An aspartate on an exposed helix, flanked by acidic neighbours on the turns above and below, marks this site on the molybdopterin synthase catalytic subunit from Desulfobacterales. The binder is a nanobody, numbered sequentially along its chain.

Target sequence: MDQNRLINQIKTSADYDRVGMILTHHGVVRATSRDGRPVSGVRLEVNRDRIDEIIDTEKQQPGIVEILVEITETTELAVGDDIMLIAVAGDFRENVLDCMARMIDAVKKRVTAKTEYYE

Starting nanobody: QVQLVESGGGLVQPGGSLRLSCAASGSNFSYYRMGWYRQAPGKQRELVAHIDSDGSTNYADSVKGRFTISRDNAKNTVYLQMNSLKPEDTAVYYCNERLYYSLPGGPIIIGSILSWGQGTQVTVSS

Predicted starting complex, target first:
Amino acid sequence: MDQNRLINQIKTSADYDRVGMILTHHGVVRATSRDGRPVSGVRLEVNRDRIDEIIDTEKQQPGIVEILVEITETTELAVGDDIMLIAVAGDFRENVLDCMARMIDAVKKRVTAKTEYYE
Amino acid sequence: QVQLVESGGGLVQPGGSLRLSCAASGSNFSYYRMGWYRQAPGKQRELVAHIDSDGSTNYADSVKGRFTISRDNAKNTVYLQMNSLKPEDTAVYYCNERLYYSLPGGPIIIGSILSWGQGTQVTVSS
């Protein structure tokens, strides 16, 4: 995944003059689970139809100019593989940071279902 | 500057059919996800259907089997064929375009709705 594609798309926006900050999130497969078990891989299920709804909701928040999401098409992922990119462009740091936090939470809860494989 | 113009709305009896059209003026139509939404009085705007640049479609459960979305990239036009219309289908129908970028052999990037049409009224009544 290439975050520069998302950044460049934001820069071509008609509303780019409203942008004071672009924040990117780059999710990858970690070698350990949250409880410390060694991970050998991940199976990922993605409900892409929910991404539109999440973007539309968060785009309406104050100061948000554009939100871009890229999620892997790959179902079986190895450690170090890219899972997702999220780019949030907005006017002020506070608005962008809050939006990114809500975006990550919403995507993890409503869009992706992850099954870890352990060594 | 992309402008979307809907047409084909009107008054129809229950069980009837209508075909909506949405003409886009501007570049890159073939790269966008095109969608139809509707809004009944006092309700929120809701998805009816969308169609991706590769022809993949998605439908709201309430319209599956009755409505068909299609696109003609040469004419920069998206259509909604509405069959077996019910009074519950009464609404203003809006088309939109969404940034939905797919590179050949590359990932899909999903963004915000870039533009809305002005809407066309569909009324299903005896």
């Amino acid at each position: 995944m290439d975050q520069n594609r998302l950044i460049n798309q934001i820069k071509t926006s008609a509303d780019y003059d409203r942008v004071g900050m672009i924040l990117t999130h780059h999710g990858v497969v970690r070698a350990t689970s949250r409880d410390g078990r060694p991970v050998s891989g991940v199976r990922l299920e993605v409900n892409r139809d929910r991404i539109d709804e999440i973007i539309d909701t968060e785009k309406q928040q104050p100061g948000i100019v554009e939100i871009l999401v890229e999620i892997t098409e790959t179902t079986e992922l190895a450690v170090g593989d890219d899972i997702m990119l999220i780019a949030v462009a907005g006017d002020f740091r506070e608005n962008v940071l809050d939006c990114m936090a809500r975006m990550i939470d919403a995507v993890k809860k409503r869009v992706t279902a992850k099954t870890e494989y352990y060594e | 500057q992309v402008q979307l113009v809907e047409s084909g709305g009107g008054l129809v009896q229950p069980g009837g059919s209508l075909r909506l059209s949405c003409a886009a003026s501007g570049s890159n139509f073939s790269y966008y996800r095109m969608g139809w939404y509707r809004q009944a009085p006092g309700k929120q705007r809701e998805l009816v259907a969308h169609i991706d640049s590769d022809g993949s479609t998605n439908y709201a459960d309430s319209v599956k089997g009755r409505f068909t979305i299609s696109r003609d990239n040469a004419k920069n036009t998206v259509y909604l064929q509405m069959n077996s219309l019910k009074p519950e289908d009464t609404a203003v129908y809006y088309c939109n375009e969404r940034l939905y970028y797919s590179l050949p052999g590359g990932p899909i990037i999903i963004g915000s709705i870039l533009s809305w049409g002005q809407g066309t009224q569909v009324t299903v009544s005896s």

Every structure and outcome here is a computational estimate, and none has been measured.

The aspartate is the target's Asp52, which sits between Asp49 and Asp56 and pairs with the nanobody's Arg33 and Arg98. The long CDR3 also runs along the target strand from Glu66 to Glu70 and reaches the helix bearing Arg5 and Leu6. Each mutant is compared with the working design, the best so far, beginning with the starting nanobody.

## Gly111Thr

Replacing glycine 111 with threonine in CDR3 has a strongly negative predicted effect. The glycine lies lightly against the target's Ile55, Glu66, Ile67 and Leu68, while the mutant has no reliable pose. A branched side chain probably crowds this close approach or restricts the backbone.

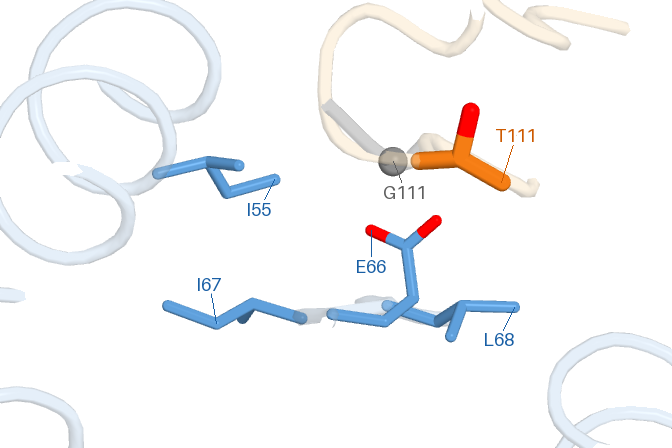
Glycine 111 to threonine near Ile55, Glu66, Ile67 and Leu68, with the old side chain gray, the new one orange and target residues blue throughout the close-ups. The close-ups each come from a single predicted structure, whose polar contacts are dashed; only those that persist from model to model count as bonds in the text.

## Arg98Tyr

Arginine 98 to tyrosine, early in CDR3, is expected to hurt badly. The arginine rests on the target's Asp52 and forms salt bridges with it and Asp56. Tyrosine cannot supply that charge, which may be why the mutant cannot be placed with confidence.

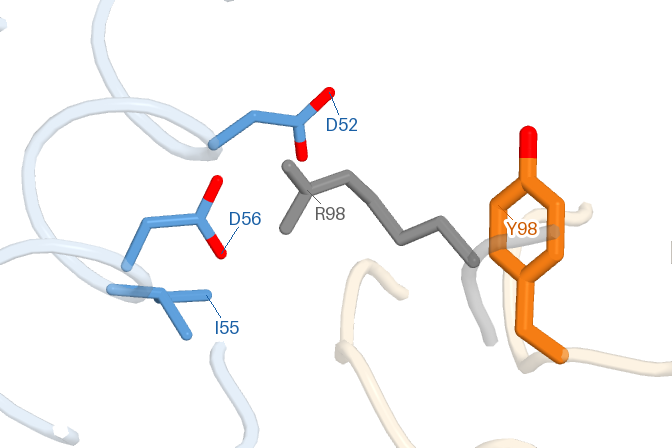
Arginine 98 to tyrosine beside the target's Asp52, Ile55 and Asp56.

## Ser112Val

For serine 112 to valine in CDR3, the predicted effect is sharply negative. Serine leans on the target's Lys59 and hydrogen-bonds to Glu66 through both side chain and backbone. Valine yields no dependable pose, plausibly because it puts a greasy group where the hydroxyl meets charged residues.

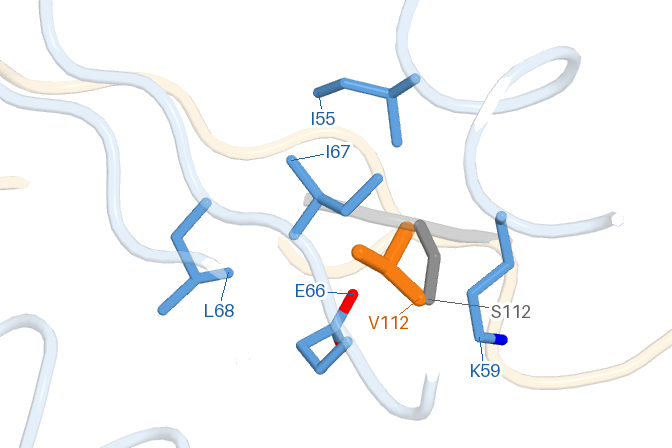
Serine 112 to valine, overlaid on the earlier design's pose, near Lys59 and Glu66.

## Ile109Asp

Changing isoleucine 109 to aspartate in CDR3 is expected to hurt a great deal. Isoleucine sits against the target's Arg5, Leu6 and Glu70, whereas the mutant's placement is uncertain. Aspartate likely gives up nonpolar packing while bringing negative charge close to Glu70.

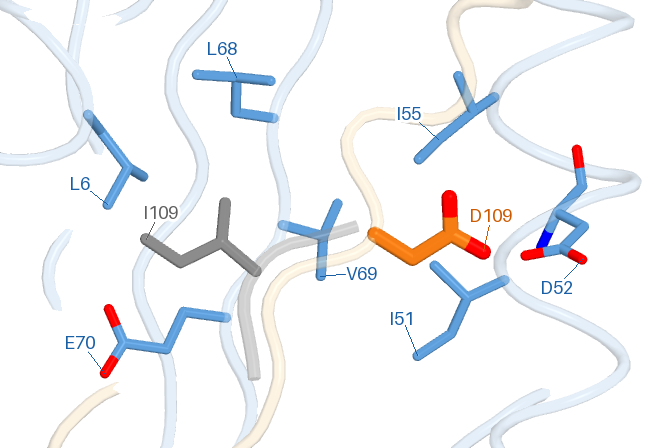
Isoleucine 109 to aspartate, overlaid on the earlier design's pose, near Leu6, Leu68, Val69 and Glu70.

## Leu103Met

Leucine 103 to methionine, within CDR3, has a neutral predicted effect. Leucine touches the target's Arg5, and methionine makes no lasting contact, so this packing seems dispensable. The starting nanobody remains the working design.

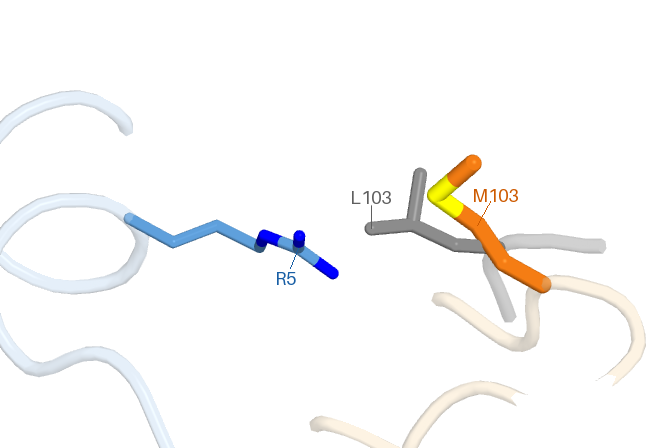
Leucine 103 to methionine near the target's Arg5.

## Pro107Ala

Proline 107 to alanine in CDR3 is expected to help. Proline presses on the target's Arg5 and Glu70, while alanine only grazes Met1 and the stretch from Glu70 to Glu73. The gains come elsewhere: the nanobody's Gly106 makes a backbone hydrogen bond with Glu73, Leu103 reaches Glu70, and Arg33 adds a salt bridge to Asp49. Removing the rigid ring may let the loop settle better along the target. This mutant becomes the working design.

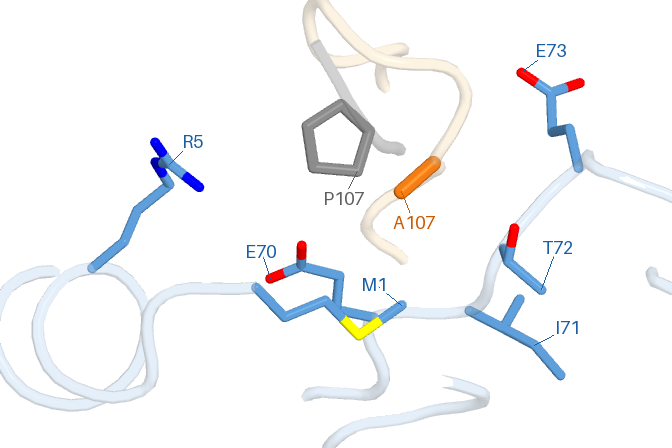
Proline 107 to alanine among the target's Met1, Arg5 and Glu70 through Glu73.

## Arg33Asn

In CDR1, arginine 33 to asparagine has a heavily negative predicted effect. Arginine pairs with the target's Asp49 and Asp52, and the mutant finds no convincing pose. Short, neutral asparagine presumably lacks both the reach and the charge for this helix.

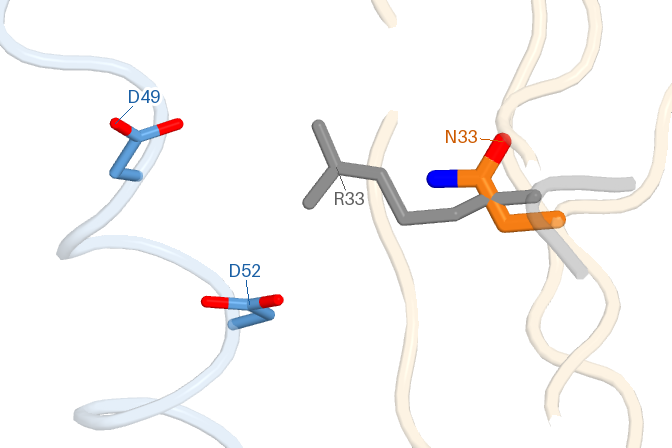
Arginine 33 to asparagine facing the target's Asp49 and Asp52.

## Leu114Gly

Leucine 114 to glycine, late in CDR3, is expected to make little difference. Leucine merely brushes the target's Glu66, and glycine keeps no contact. The nanobody's Ser112 gains a backbone hydrogen bond with Ile67 and its Gln1 meets Ala14, but Arg33 and Asn58 let go of Asp49 and Arg98 loses its salt bridge to Asp52. These shifts may offset one another, and the replacement is not kept.

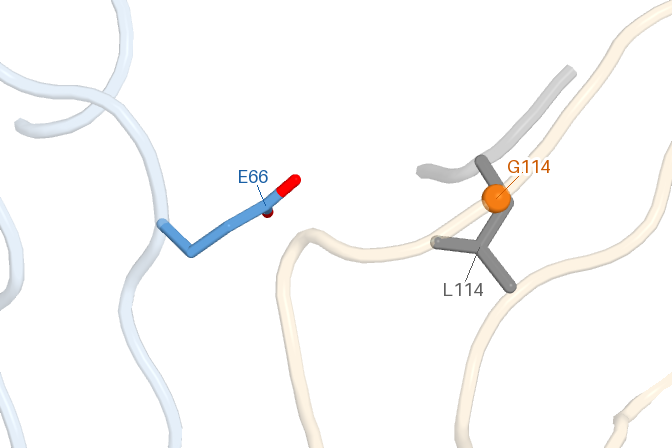
Leucine 114 to glycine near the target's Glu66.

## Leu103Ile

With leucine 103 to isoleucine in CDR3, the prediction is essentially unchanged. Leucine now lies against the target's Arg5 and Glu70, and isoleucine retains only Glu70. The Arg5 contact again appears unimportant, and leucine stays.

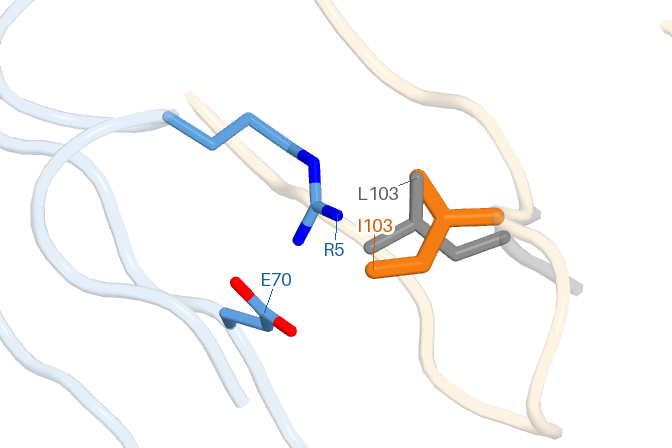
Leucine 103 to isoleucine beside the target's Arg5 and Glu70.

## Tyr100Arg

The predicted effect of tyrosine 100 to arginine in CDR3 is positive. Tyrosine hydrogen-bonds to the target's Arg48, whereas arginine forms salt bridges with Asp49 and Asp52 and lies against the latter. The nanobody's Ile110 also comes to rest on Asp52, although Asn58 loses its bond to Asp49 and Ile108 its packing on Ile71. The acidic helix apparently has room for another arginine, and this mutant becomes the working design.

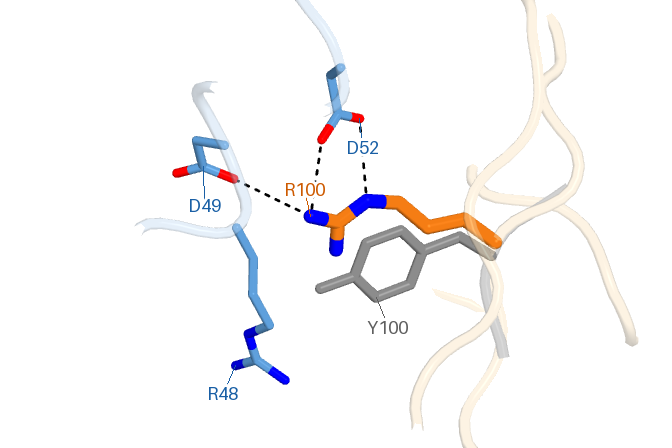
Tyrosine 100 to arginine beside the target's Arg48, Asp49 and Asp52.

## Arg100Lys

Taking the new arginine 100 to lysine is expected to hurt severely. The salt bridges to the target's Asp49 and Asp52 disappear, and lysine only skims Asp49. The nanobody's Ile110 leaves Asp52 as Ile108 returns to Ile71. Charge alone seems insufficient here, perhaps because arginine's broad guanidinium group can span neighbouring carboxylates in a way lysine's amine cannot.

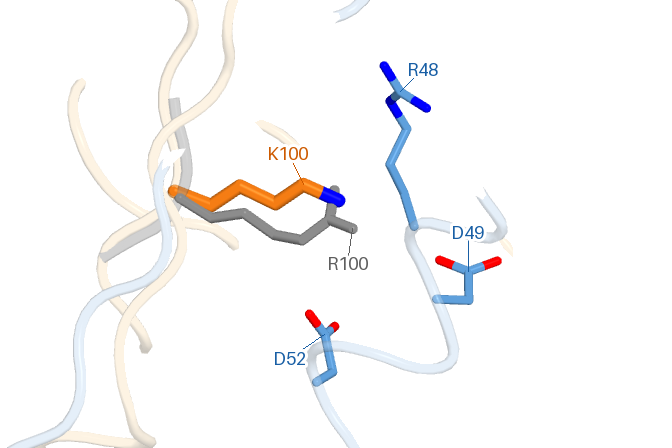
Arginine 100 to lysine near the target's Arg48, Asp49 and Asp52.

## Ser112Leu

Serine 112 to leucine in CDR3 carries a large negative predicted effect. Serine at this stage hydrogen-bonds to the target's Lys59 and Glu66. Leucine touches both but bonds to neither, losing even the backbone link to Glu66. Together with valine, this suggests that nonpolar bulk cannot stand in for the small hydroxyl.

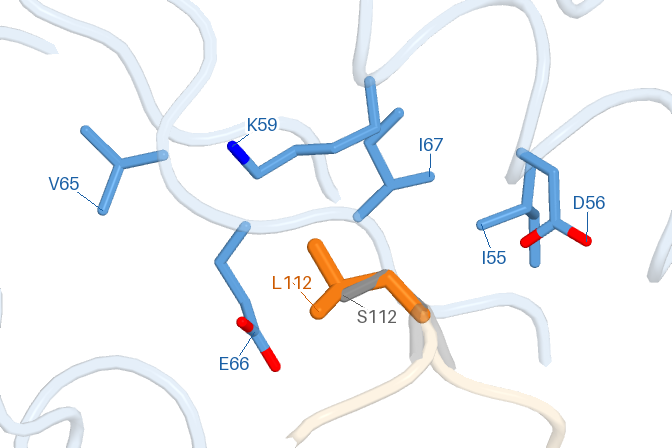
Serine 112 to leucine among the target's Ile55, Lys59, Glu66 and Ile67.

## Tyr101Gly

Tyrosine 101 to glycine in CDR3 is expected to hurt. Tyrosine makes only glancing contact with the target's Arg5, and glycine has no steady partner. Meanwhile the nanobody's Ile109 slips off Glu70 and Arg100 picks up packing on Arg48. The direct contact hardly explains the cost, so the tyrosine may help hold the loop's shape.

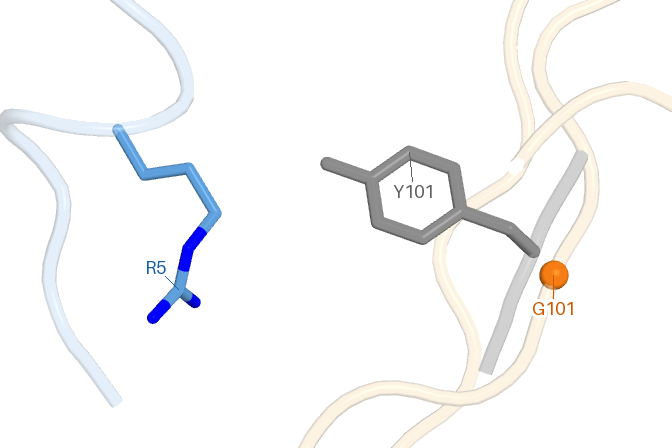
Tyrosine 101 to glycine near the target's Arg5.

## Arg100Met

For arginine 100 to methionine in CDR3, the predicted effect is negative. Methionine lies against the target's Arg48, giving up the salt bridges to Asp49 and Asp52. The nanobody's Arg33 packs on Asp52 but nears the like-charged Arg48, and His50 bonds to Asp49. Ile110 leaves Asp52, and Ser112 loses its backbone bond to Glu66. A long side chain alone seems no substitute for arginine, though the contacts do not clearly explain why methionine costs less than lysine.

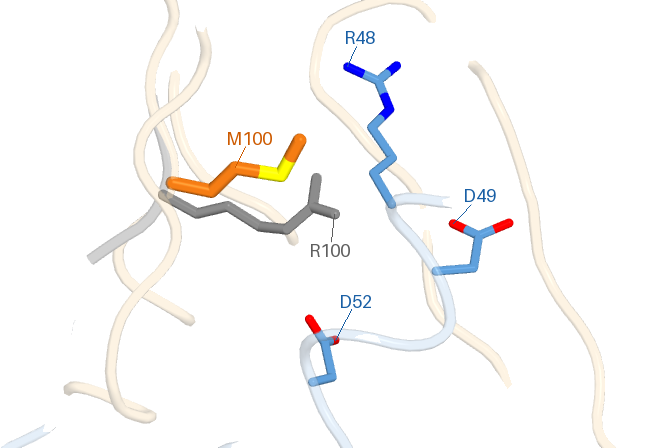
Arginine 100 to methionine near the target's Arg48, Asp49 and Asp52.

## Arg98Asn

Arginine 98 to asparagine in CDR3 is expected to hurt greatly. Arginine links the target's Asp52 and Asp56, and the mutant has no trustworthy pose. Since a small polar residue fares as poorly as tyrosine, the long, positive side chain is probably what counts.

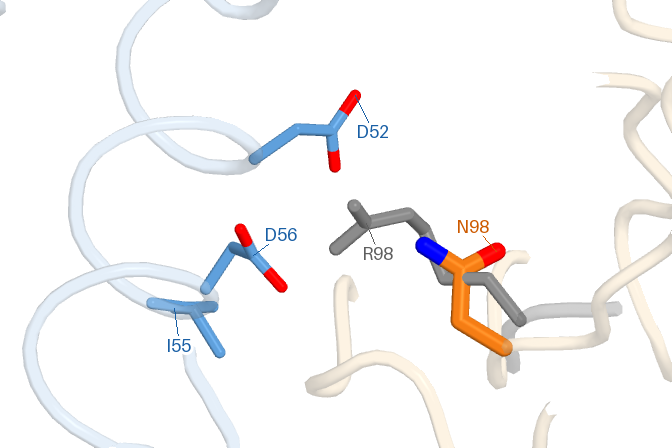
Arginine 98 to asparagine beside the target's Asp52, Ile55 and Asp56.

## Leu103Arg

Leucine 103 to arginine in CDR3 leaves the prediction about level. Leucine rests on the target's Arg5 and Glu70, while arginine forms a salt bridge with Glu70 but lies against the positive Arg5. Elsewhere the nanobody's Arg98 bonds to the Asp52 backbone and Ile109 loses Leu6. Attraction and repulsion may cancel, and the replacement is not carried forward.

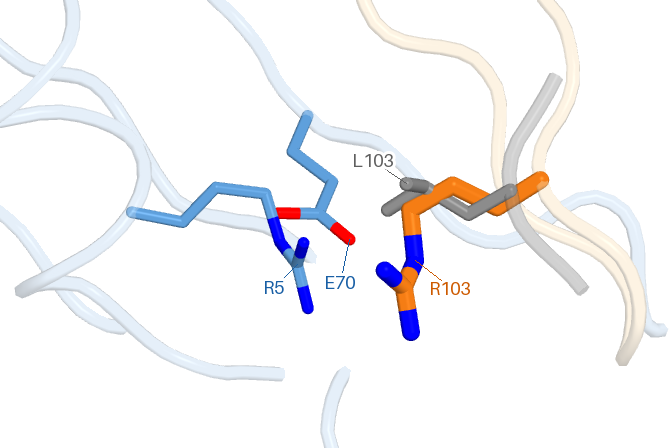
Leucine 103 to arginine beside the target's Arg5 and Glu70.

## What the target asks of a binder

The best design carries proline 107 to alanine and tyrosine 100 to arginine. It has a confidently modelled interface and is predicted to bind far better than the starting nanobody.

Best design: QVQLVESGGGLVQPGGSLRLSCAASGSNFSYYRMGWYRQAPGKQRELVAHIDSDGSTNYADSVKGRFTISRDNAKNTVYLQMNSLKPEDTAVYYCNERLRYSLPGGAIIIGSILSWGQGTQVTVSS

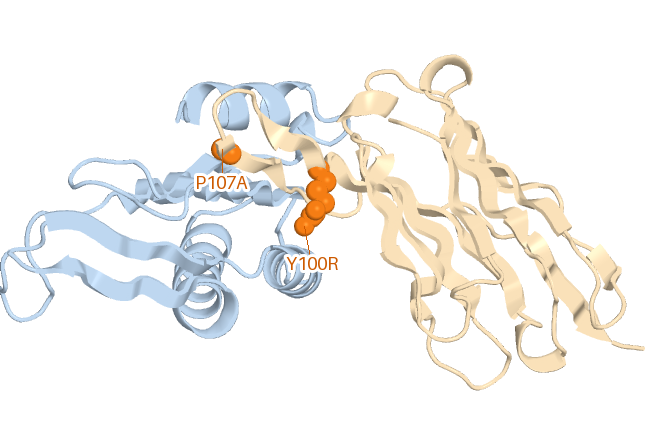
The final complex, with the target pale blue, the nanobody pale orange and side chains that differ from the start as orange spheres.

The predictions favor arginines at binder positions 33, 98 and 100, converging on the target's Asp52 and extending to Asp49 and Asp56. They also favor a CDR3 that lies close along the target strand, with alanine over proline at 107, nonpolar isoleucine at 109, glycine at 111 and hydrogen-bonding serine at 112. The binder's Gly106, Ile108 and Ile110 make backbone hydrogen bonds with Glu73, Ile71 and Val69, and Ile110 also covers Ile51 and Ile55, although none of these binder positions is varied here.

Binder positions 103 and 114 tolerate the replacements tried, without predicted gain. The changes to avoid are neutral residues in place of the arginines, lysine at 100, glycine at 101, negative charge at 109, added bulk at 111 and hydrophobic side chains at 112.